# A nanobody against a mycobacterial DUF5655 protein

We start with a 120-residue nanobody, numbered sequentially, against a DUF5655 domain-containing protein from Mycobacteriaceae.

Target: MTVVDDWQRTCSEFRIEEIWTGVFASGFGEVGDGRSFSFHTEQHRLVVDIYRPRLAGPVPHDEDVVARGSRHLFEIDVTDERSLAAAVRDVVSGLTR

Starting nanobody: QVQLQESGGGLVQPGGSLRLSCTASESTDSIYEWGWYRQISGKERELVARIIITRGYADYSDSVKGRFTITRDNTKNTVYLQMNSLKRGDTAVYYCNAMVFYSRRLHQIWGQGTQVTVSS

Predicted structure:
């Protein structure tokens, strides 16, 4: 047994767990304080939902959303993973101050 | 494990319609997003349509916008793709995809695919 499993379970840092790039970008991650988030594109906006730490069920639902934000994709290349990830981090950061 | 089963594919004339169905083997409570992808022979698999459950938001590739409609039926663990005004260029294997959330992680689950052939 290694400490890695405990570290992964208790490590509190911003992390994108899943990211799909492109015009249909979407994904999931962790805020770093027990809250998770999801993101997806809606037309020309990046939309982010922040979920409470204890979800009502096995998957996040609208009732779990504690913050929601978006930004325009004008200067964001959603086909580039680093650019998309940076935009997601910025929106999440703005929602969790 | 969640398994997906597609149905509804077949041969249709240009301008015709088909309705694809995809049923999950378990409750859709854990499904965040449904998607329909297609693989045109010799090309990479591409997204055709998706529906994000928490928002009820449906999105489409430009090539099918206005012709295809994705809908879901929570009571049957099923998602549909209504395909109208079909063109020869829509010929492909169509795959159902679900993004399933387990233990704070997102997992993709794929169906086996169903062939759609648009030919006169």
């Amino acid at each position: 047994m290694t400490v890695v499993d405990d570290w992964q379970r208790t490590c509190s840092e911003f992390r994108i767990e899943e990211i799909w790039t492109g015009v249909f970008a979407s994904g999931f991650g962790e805020v770093g304080d027990g809250r998770s988030f999801s993101f997806h594109t809606e037309q020309h906006r990046l939309v982010v939902d922040i979920y409470r730490p204890r979800l009502a069920g096995p998957v996040p639902h609208d009732e779990d959303v504690v913050a929601r934000g978006s930004r325009h994709l004008f200067e964001i290349d959603v086909t580039d993973e680093r650019s998309l990830a940076a935009a997601v981090r910025d929106v999440v950061s703005g929602l969790t101050r | 494990q969640v398994q997906l089963q597609e149905s509804g594919g077949g041969l249709v004339q240009p301008g015709g319609s088909l309705r694809l169905s995809c049923t999950a083997s378990e409750s859709t409570d854990s499904i965040y997003e449904w998607g329909w992808y297609r693989q045109i022979s010799g090309k990479e698999r591409e997204l055709v349509a998706r529906i994000i459950i928490t928002r009820g938001y449906a999105d489409y590739s430009d090539s099918v916008k206005g012709r295809f409609t994705i809908t879901r039926d929570n009571t049957k663990n099923t998602v549909y793709l209504q395909m109208n005004s079909l063109k020869r260029g829509d010929t492909a294997v169509y795959y159902c995809n679900a993004m399933v959330f387990y233990s704070r992680r997102l997992h993709q689950i794929w169906g086996q695919g169903t062939q759609v052939t648009v030919s006169s």

The binder sits across the target's strands and adjoining loops. Its CDR2 and nearby framework cover target Phe24, His40 and Glu42, CDR1 meets Phe28 and Ser38, and CDR3 lies over Trp20 and Phe28. All structures and binding effects here are computed, not measured, and may be mistaken. Each round makes swaps in the baseline, the best design so far.

## Round 1: Y32I, R50V, T54D

Binder Tyr32 rests on target Phe28 and hydrogen-bonds to Ser38. Binder Arg50 hydrogen-bonds to the target backbone at Phe24, Ala25 and Thr41, while binder Thr54 skims target Tyr51 and the Pro60–Asp62 stretch.

Together, the swaps are expected to weaken binding severely. The variant cannot be placed reliably. Losing arginine's hydrogen bonds is a plausible cause, though no swap is isolated.

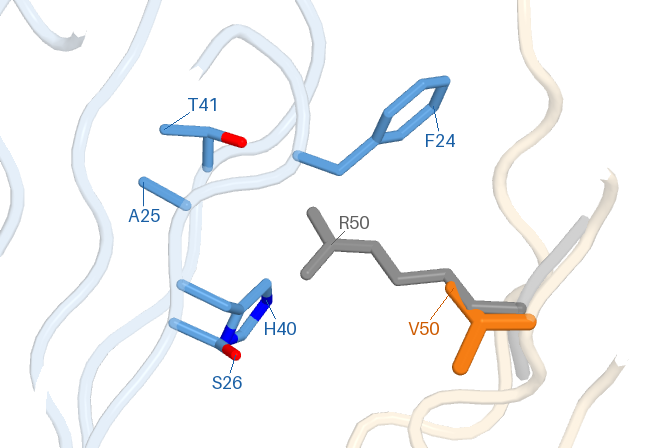
R50V, laid onto the earlier design's pose near target Phe24, Ala25 and Thr41, with the old side chain gray, the new one orange and target residues blue. In every panel, a dashed line is a polar contact in that particular model; a bond that most other predictions lack is treated as absent in the text.

## Round 2: Y32E, D59V, Q108V

Binder Tyr32 changes again, along with Asp59, which lies against target Phe24, and Gln108, which lies against target Trp20.

This form is predicted to grip the target far less tightly, and its position is uncertain. Glutamate probably replaces a ring poorly beside target Phe28, but either valine could contribute.

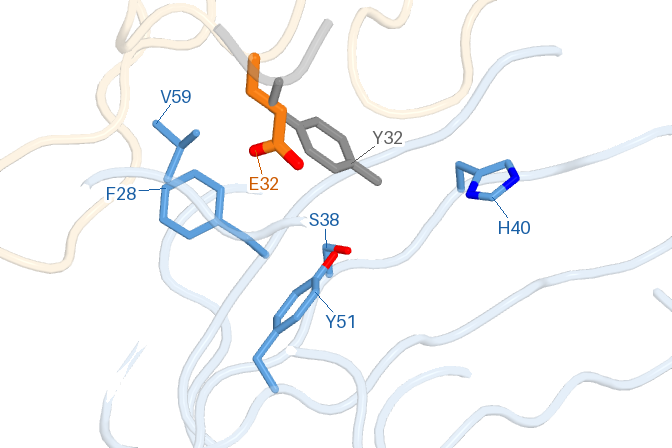
Y32E with target Phe28, Ser38 and His40.

## Round 3: R50F, I52L, Q108M

These swaps replace the binder's backbone-binding Arg50, its Ile52 against target His40, and its Gln108 against target Trp20.

The combination compromises predicted affinity and gives no dependable pose. Phenylalanine cannot donate arginine's hydrogen bonds, which may explain this, although the other swaps remain suspects.

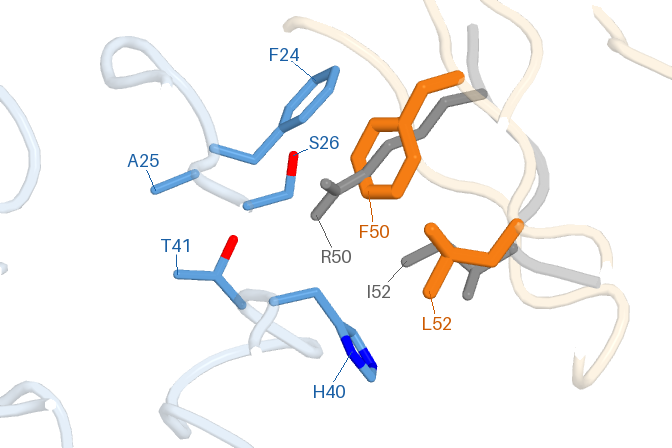
R50F and I52L with target Phe24, His40 and Thr41.

## Round 4: D59V

Binder Asp59, next to target Phe24, now changes alone.

In this variant, the modelled hold on the target is weaker. Valine might seem a natural neighbor for an aromatic ring, and without a trustworthy pose the loss goes unexplained.

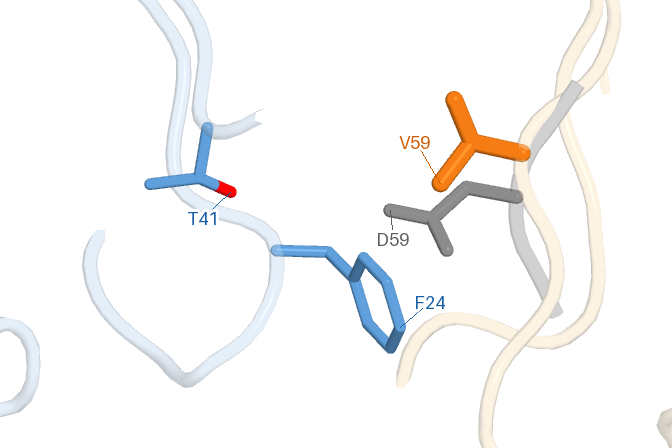
D59V with target Phe24 and Thr41.

## Round 5: S30L, T54Y, Q108F

Binder Ser30 grazes target Val59, binder Thr54 hardly reaches the Tyr51 patch, and binder Gln108 touches target Trp20.

The variant's predicted binding parallels the baseline's. Leu30 reaches target Pro58, Phe108 stays on target Trp20, and Tyr54 hydrogen-bonds to target Ser38, Asp49 and Tyr51. However, binder Tyr32 leaves Phe28 and binder Arg50 loses its bond to Ala25, so gains and losses may cancel.

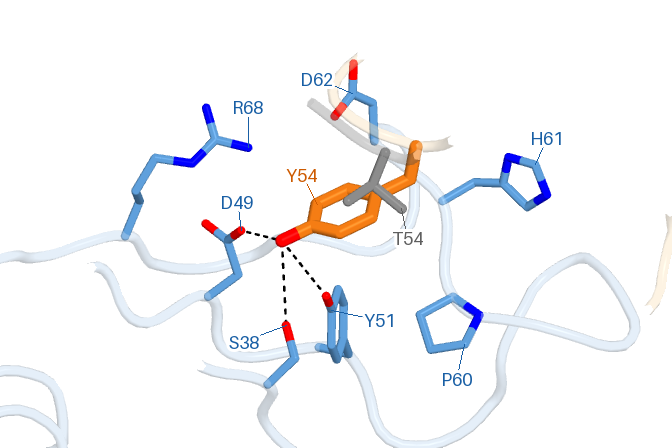
T54Y with target Ser38, Asp49, Tyr51 and His61.

## Round 6: S30Y

Binder Ser30, on the fringe of target Val59, changes by itself.

S30Y is expected to leave binding about as it is. The new ring meets target Pro58, but binder Tyr32 again comes off Phe28, apparently trading one contact for another.

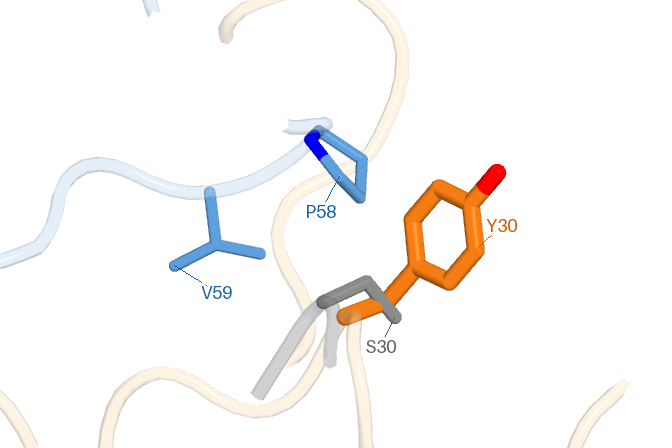
S30Y with target Pro58 and Val59.

## Round 7: R104Q

Binder Arg104 forms a salt bridge with target Glu30 and a hydrogen bond to the Gly34 backbone.

The R104Q form is predicted to grip about as tightly. Glutamine gives up both interactions and only brushes target Phe28. Water may compete for these polar partners, leaving the bonds worth little.

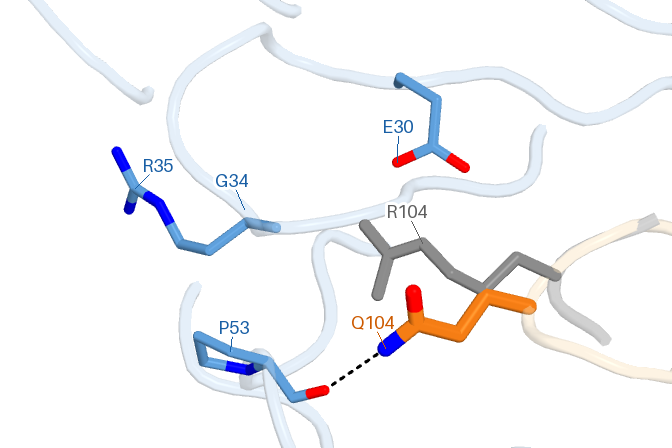
R104Q with target Glu30 and Gly34.

## Round 8: Y57M, M99W, L106Y

Binder Tyr57 lies on target Glu42 and hydrogen-bonds to the Gln43 backbone. Binder Met99 touches target Trp20, and binder Leu106 nestles among target Glu18, Trp20 and Phe28.

These swaps sharply compromise computed affinity, and no reliable pose emerges. Larger rings may crowd Trp20, while methionine lacks tyrosine's hydroxyl. We cannot separate the effects.

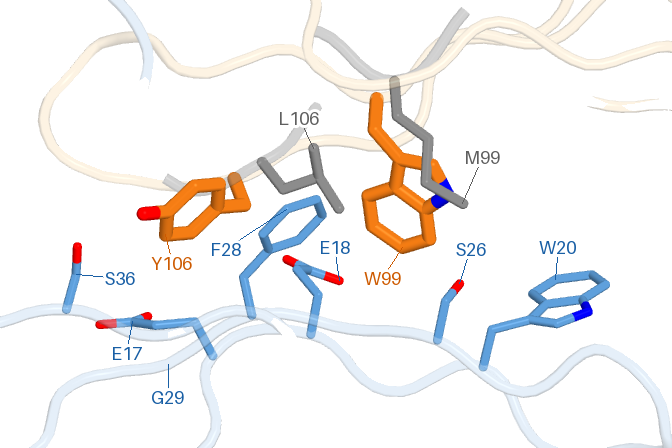
L106Y and M99W with target Glu18, Trp20 and Phe28.

## Round 9: Y32N

This time binder Tyr32, which contacts target Phe28 and Ser38, is the only change.

The predicted hold is weaker, with the pose left in doubt. Asparagine can hydrogen-bond but is much smaller, suggesting that the ring's reach and surface matter.

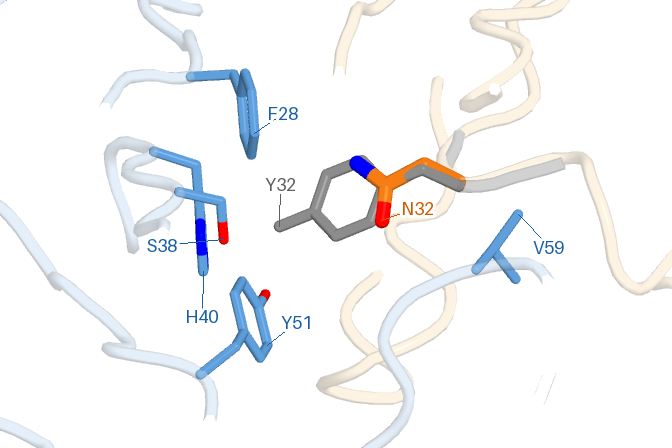
Y32N with target Phe28 and Ser38.

## Round 10: M99K

Binder Met99 lies against target Trp20.

M99K far outperforms the baseline in predicted binding and takes its place. Lysine keeps the Trp20 contact, binder Glu33 gains a hydrogen bond to target Ser26, and binder Tyr32 loses Phe28. Lysine's hydrocarbon stem can cover the ring as methionine does, while its charge may favor the aromatic face or help position Glu33.

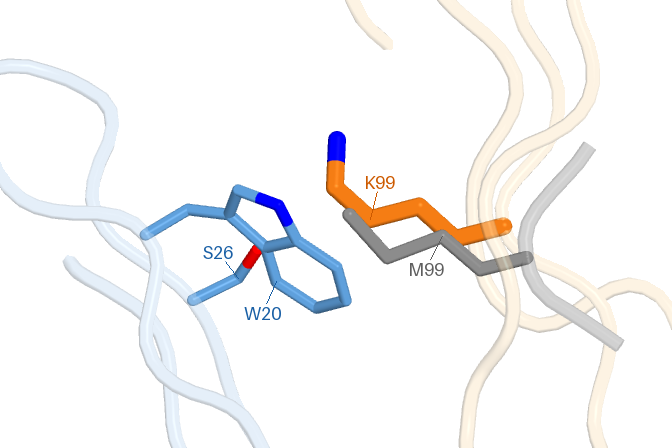
M99K with target Trp20 and Ser26.

## Round 11: D29N

Binder Asp29 makes only glancing contact with target Val59 and His61.

D29N is expected to leave binding essentially unaltered. Asparagine sits just as loosely, so the charge here probably matters little.

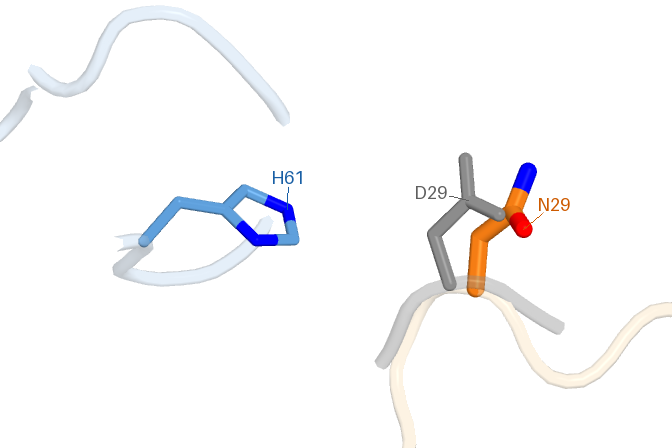
D29N with target His61.

## Round 12: D29S, Y57H, D59F

Alongside the peripheral Asp29, the binder changes Tyr57, which engages target Glu42 and Gln43, and Asp59, beside target Phe24.

This form is modelled as gripping much less tightly. Ser29 stays marginal, His57 loses the Gln43 bond, and Phe59 contacts Glu42 instead of Phe24. Binder Glu33, Arg50 and Leu106 also lose contacts with target Ser26, Thr41 and Glu18, respectively. The CDR2 swaps may unsettle the whole interface, though neither is isolated.

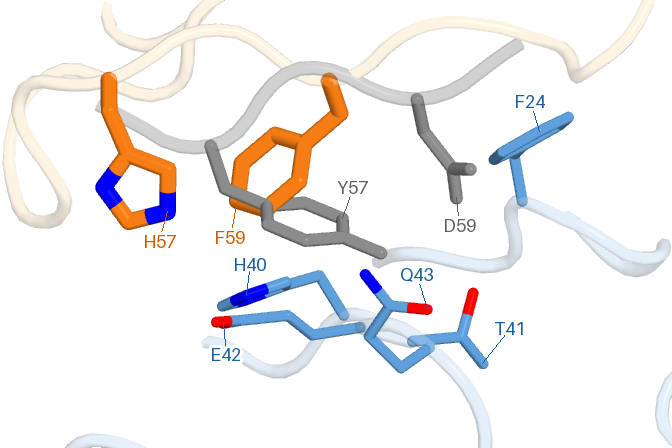
Y57H and D59F with target Phe24, Glu42 and Gln43.

## Round 13: Y32W, T54I, Q108E

In the current baseline, binder Tyr32 rests on target Ser38, binder Thr54 skirts target Asp49 and Asp62, and binder Gln108 touches target Trp20.

The trio greatly boosts predicted affinity and becomes the baseline, retaining Lys99. Trp32 spans target Ser38, Val59 and Pro60, Ile54 settles against target Tyr51 and His61, and Glu108 adds a hydrogen bond to target Trp20. Binder Arg55 loses a salt bridge to target Asp49. Broader nonpolar contact and an acceptor for the indole NH could both help, so the credit belongs to the set.

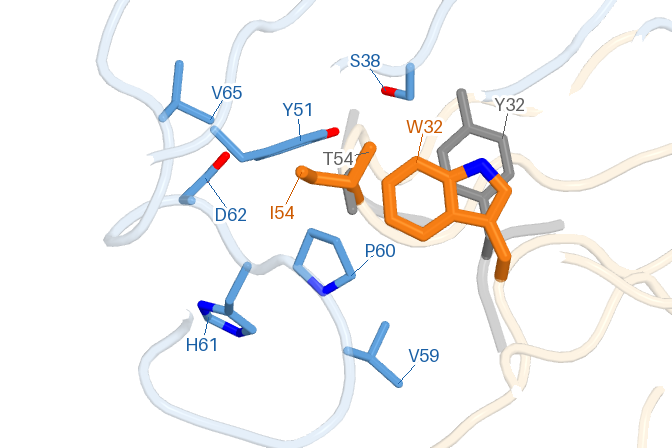
Y32W and T54I with target Ser38, Tyr51, Val59, Pro60 and His61.

## Round 14: R105N

In this baseline, binder Arg105 lies along target Glu17 and Glu18 and forms salt bridges with them.

With R105N, the computed hold is weaker. Asparagine finds no lasting contact, and binder Leu106 loses its backbone hydrogen bond to Glu18. A long, positive side chain seems to secure CDR3 on this acidic patch.

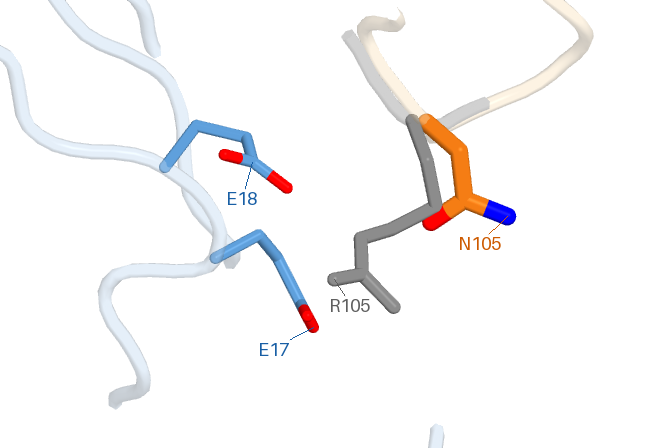
R105N with target Glu17 and Glu18.

## Round 15: I52Q

Binder Ile52 sits against target His40.

I52Q underperforms the baseline by a wide margin in predicted binding. Glutamine still touches His40, but its neighbors rearrange. Binder Arg55 abandons target His40 and Glu42 for Asp49, and binder Glu33 loses target Ser26. Fresh contacts, binder Ile53 with target His61 and binder Tyr57 with His40, do not compensate. Isoleucine's compact, nonpolar shape probably keeps this region organized.

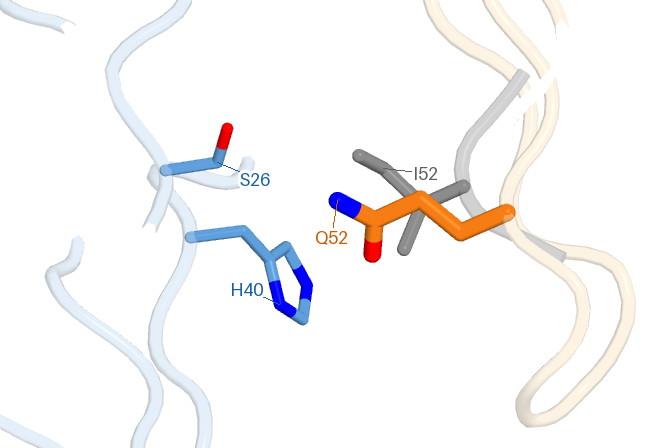
I52Q with target Ser26 and His40.

## Round 16: I54L

Binder Ile54 contacts target Tyr51 and His61.

I54L is expected to leave binding much the same, so the baseline stays. Leucine keeps those contacts and reaches target Asp49 and Asp62, while binder Arg55 regains its bridge to Asp49. The patch appears to accept either aliphatic shape.

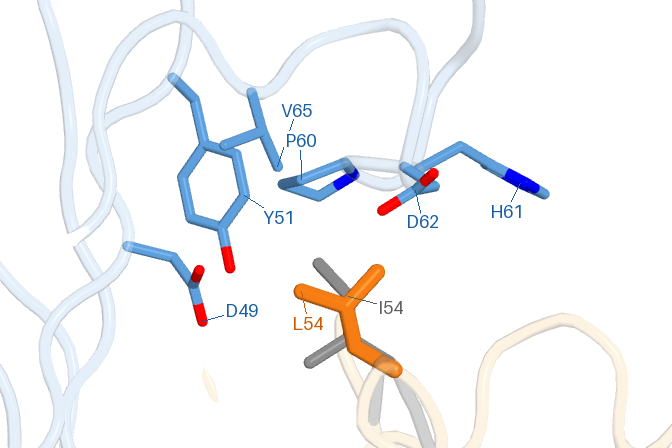
I54L with target Asp49, Tyr51, His61 and Asp62.

## What this target wants

The best design is the round 13 variant, carrying Y32W, T54I, M99K and Q108E. It has a confidently modelled interface and is predicted to bind far better than the start.

Final nanobody: QVQLQESGGGLVQPGGSLRLSCTASESTDSIWEWGWYRQISGKERELVARIIIIRGYADYSDSVKGRFTITRDNTKNTVYLQMNSLKRGDTAVYYCNAKVFYSRRLHEIWGQGTQVTVSS

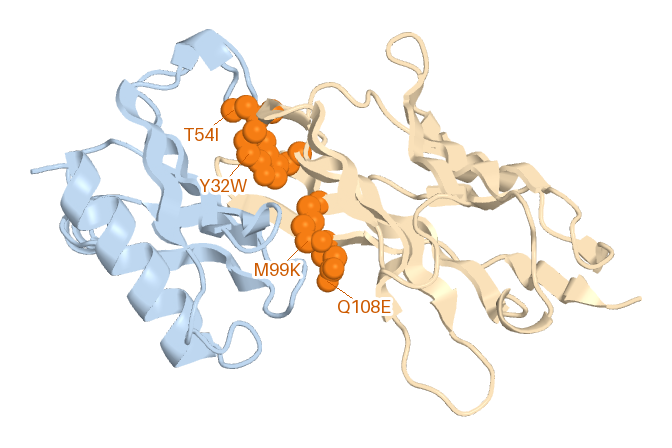
The final complex, with the target pale blue, the binder pale orange and side chains that differ from the start as orange spheres.

The predictions favor lysine at binder position 99 against target Trp20, a branched nonpolar residue at 52 on target His40, and arginine at 105 for target Glu17 and Glu18. As a set, they also favor a large aromatic at 32, an aliphatic at 54 against target Tyr51 and His61, and glutamate at 108 accepting a hydrogen bond from Trp20.

Binder Arg50, Tyr57 and Leu106 look worth keeping for their hydrogen bonds and close fit, although they were changed only in combinations. Binder Leu47, Arg55 and Phe101 also carry the interface but were never varied.

The predictions argue against shrinking binder position 32, putting glutamine at 52, giving Asp59 a hydrophobic replacement, or removing the long positive side chain at 105. Positions 29, 30 and 104 tolerate the single swaps tried without gaining from them. Extra contacts alone do not ensure better predicted binding, so judge each swap by what happens to its neighbors too.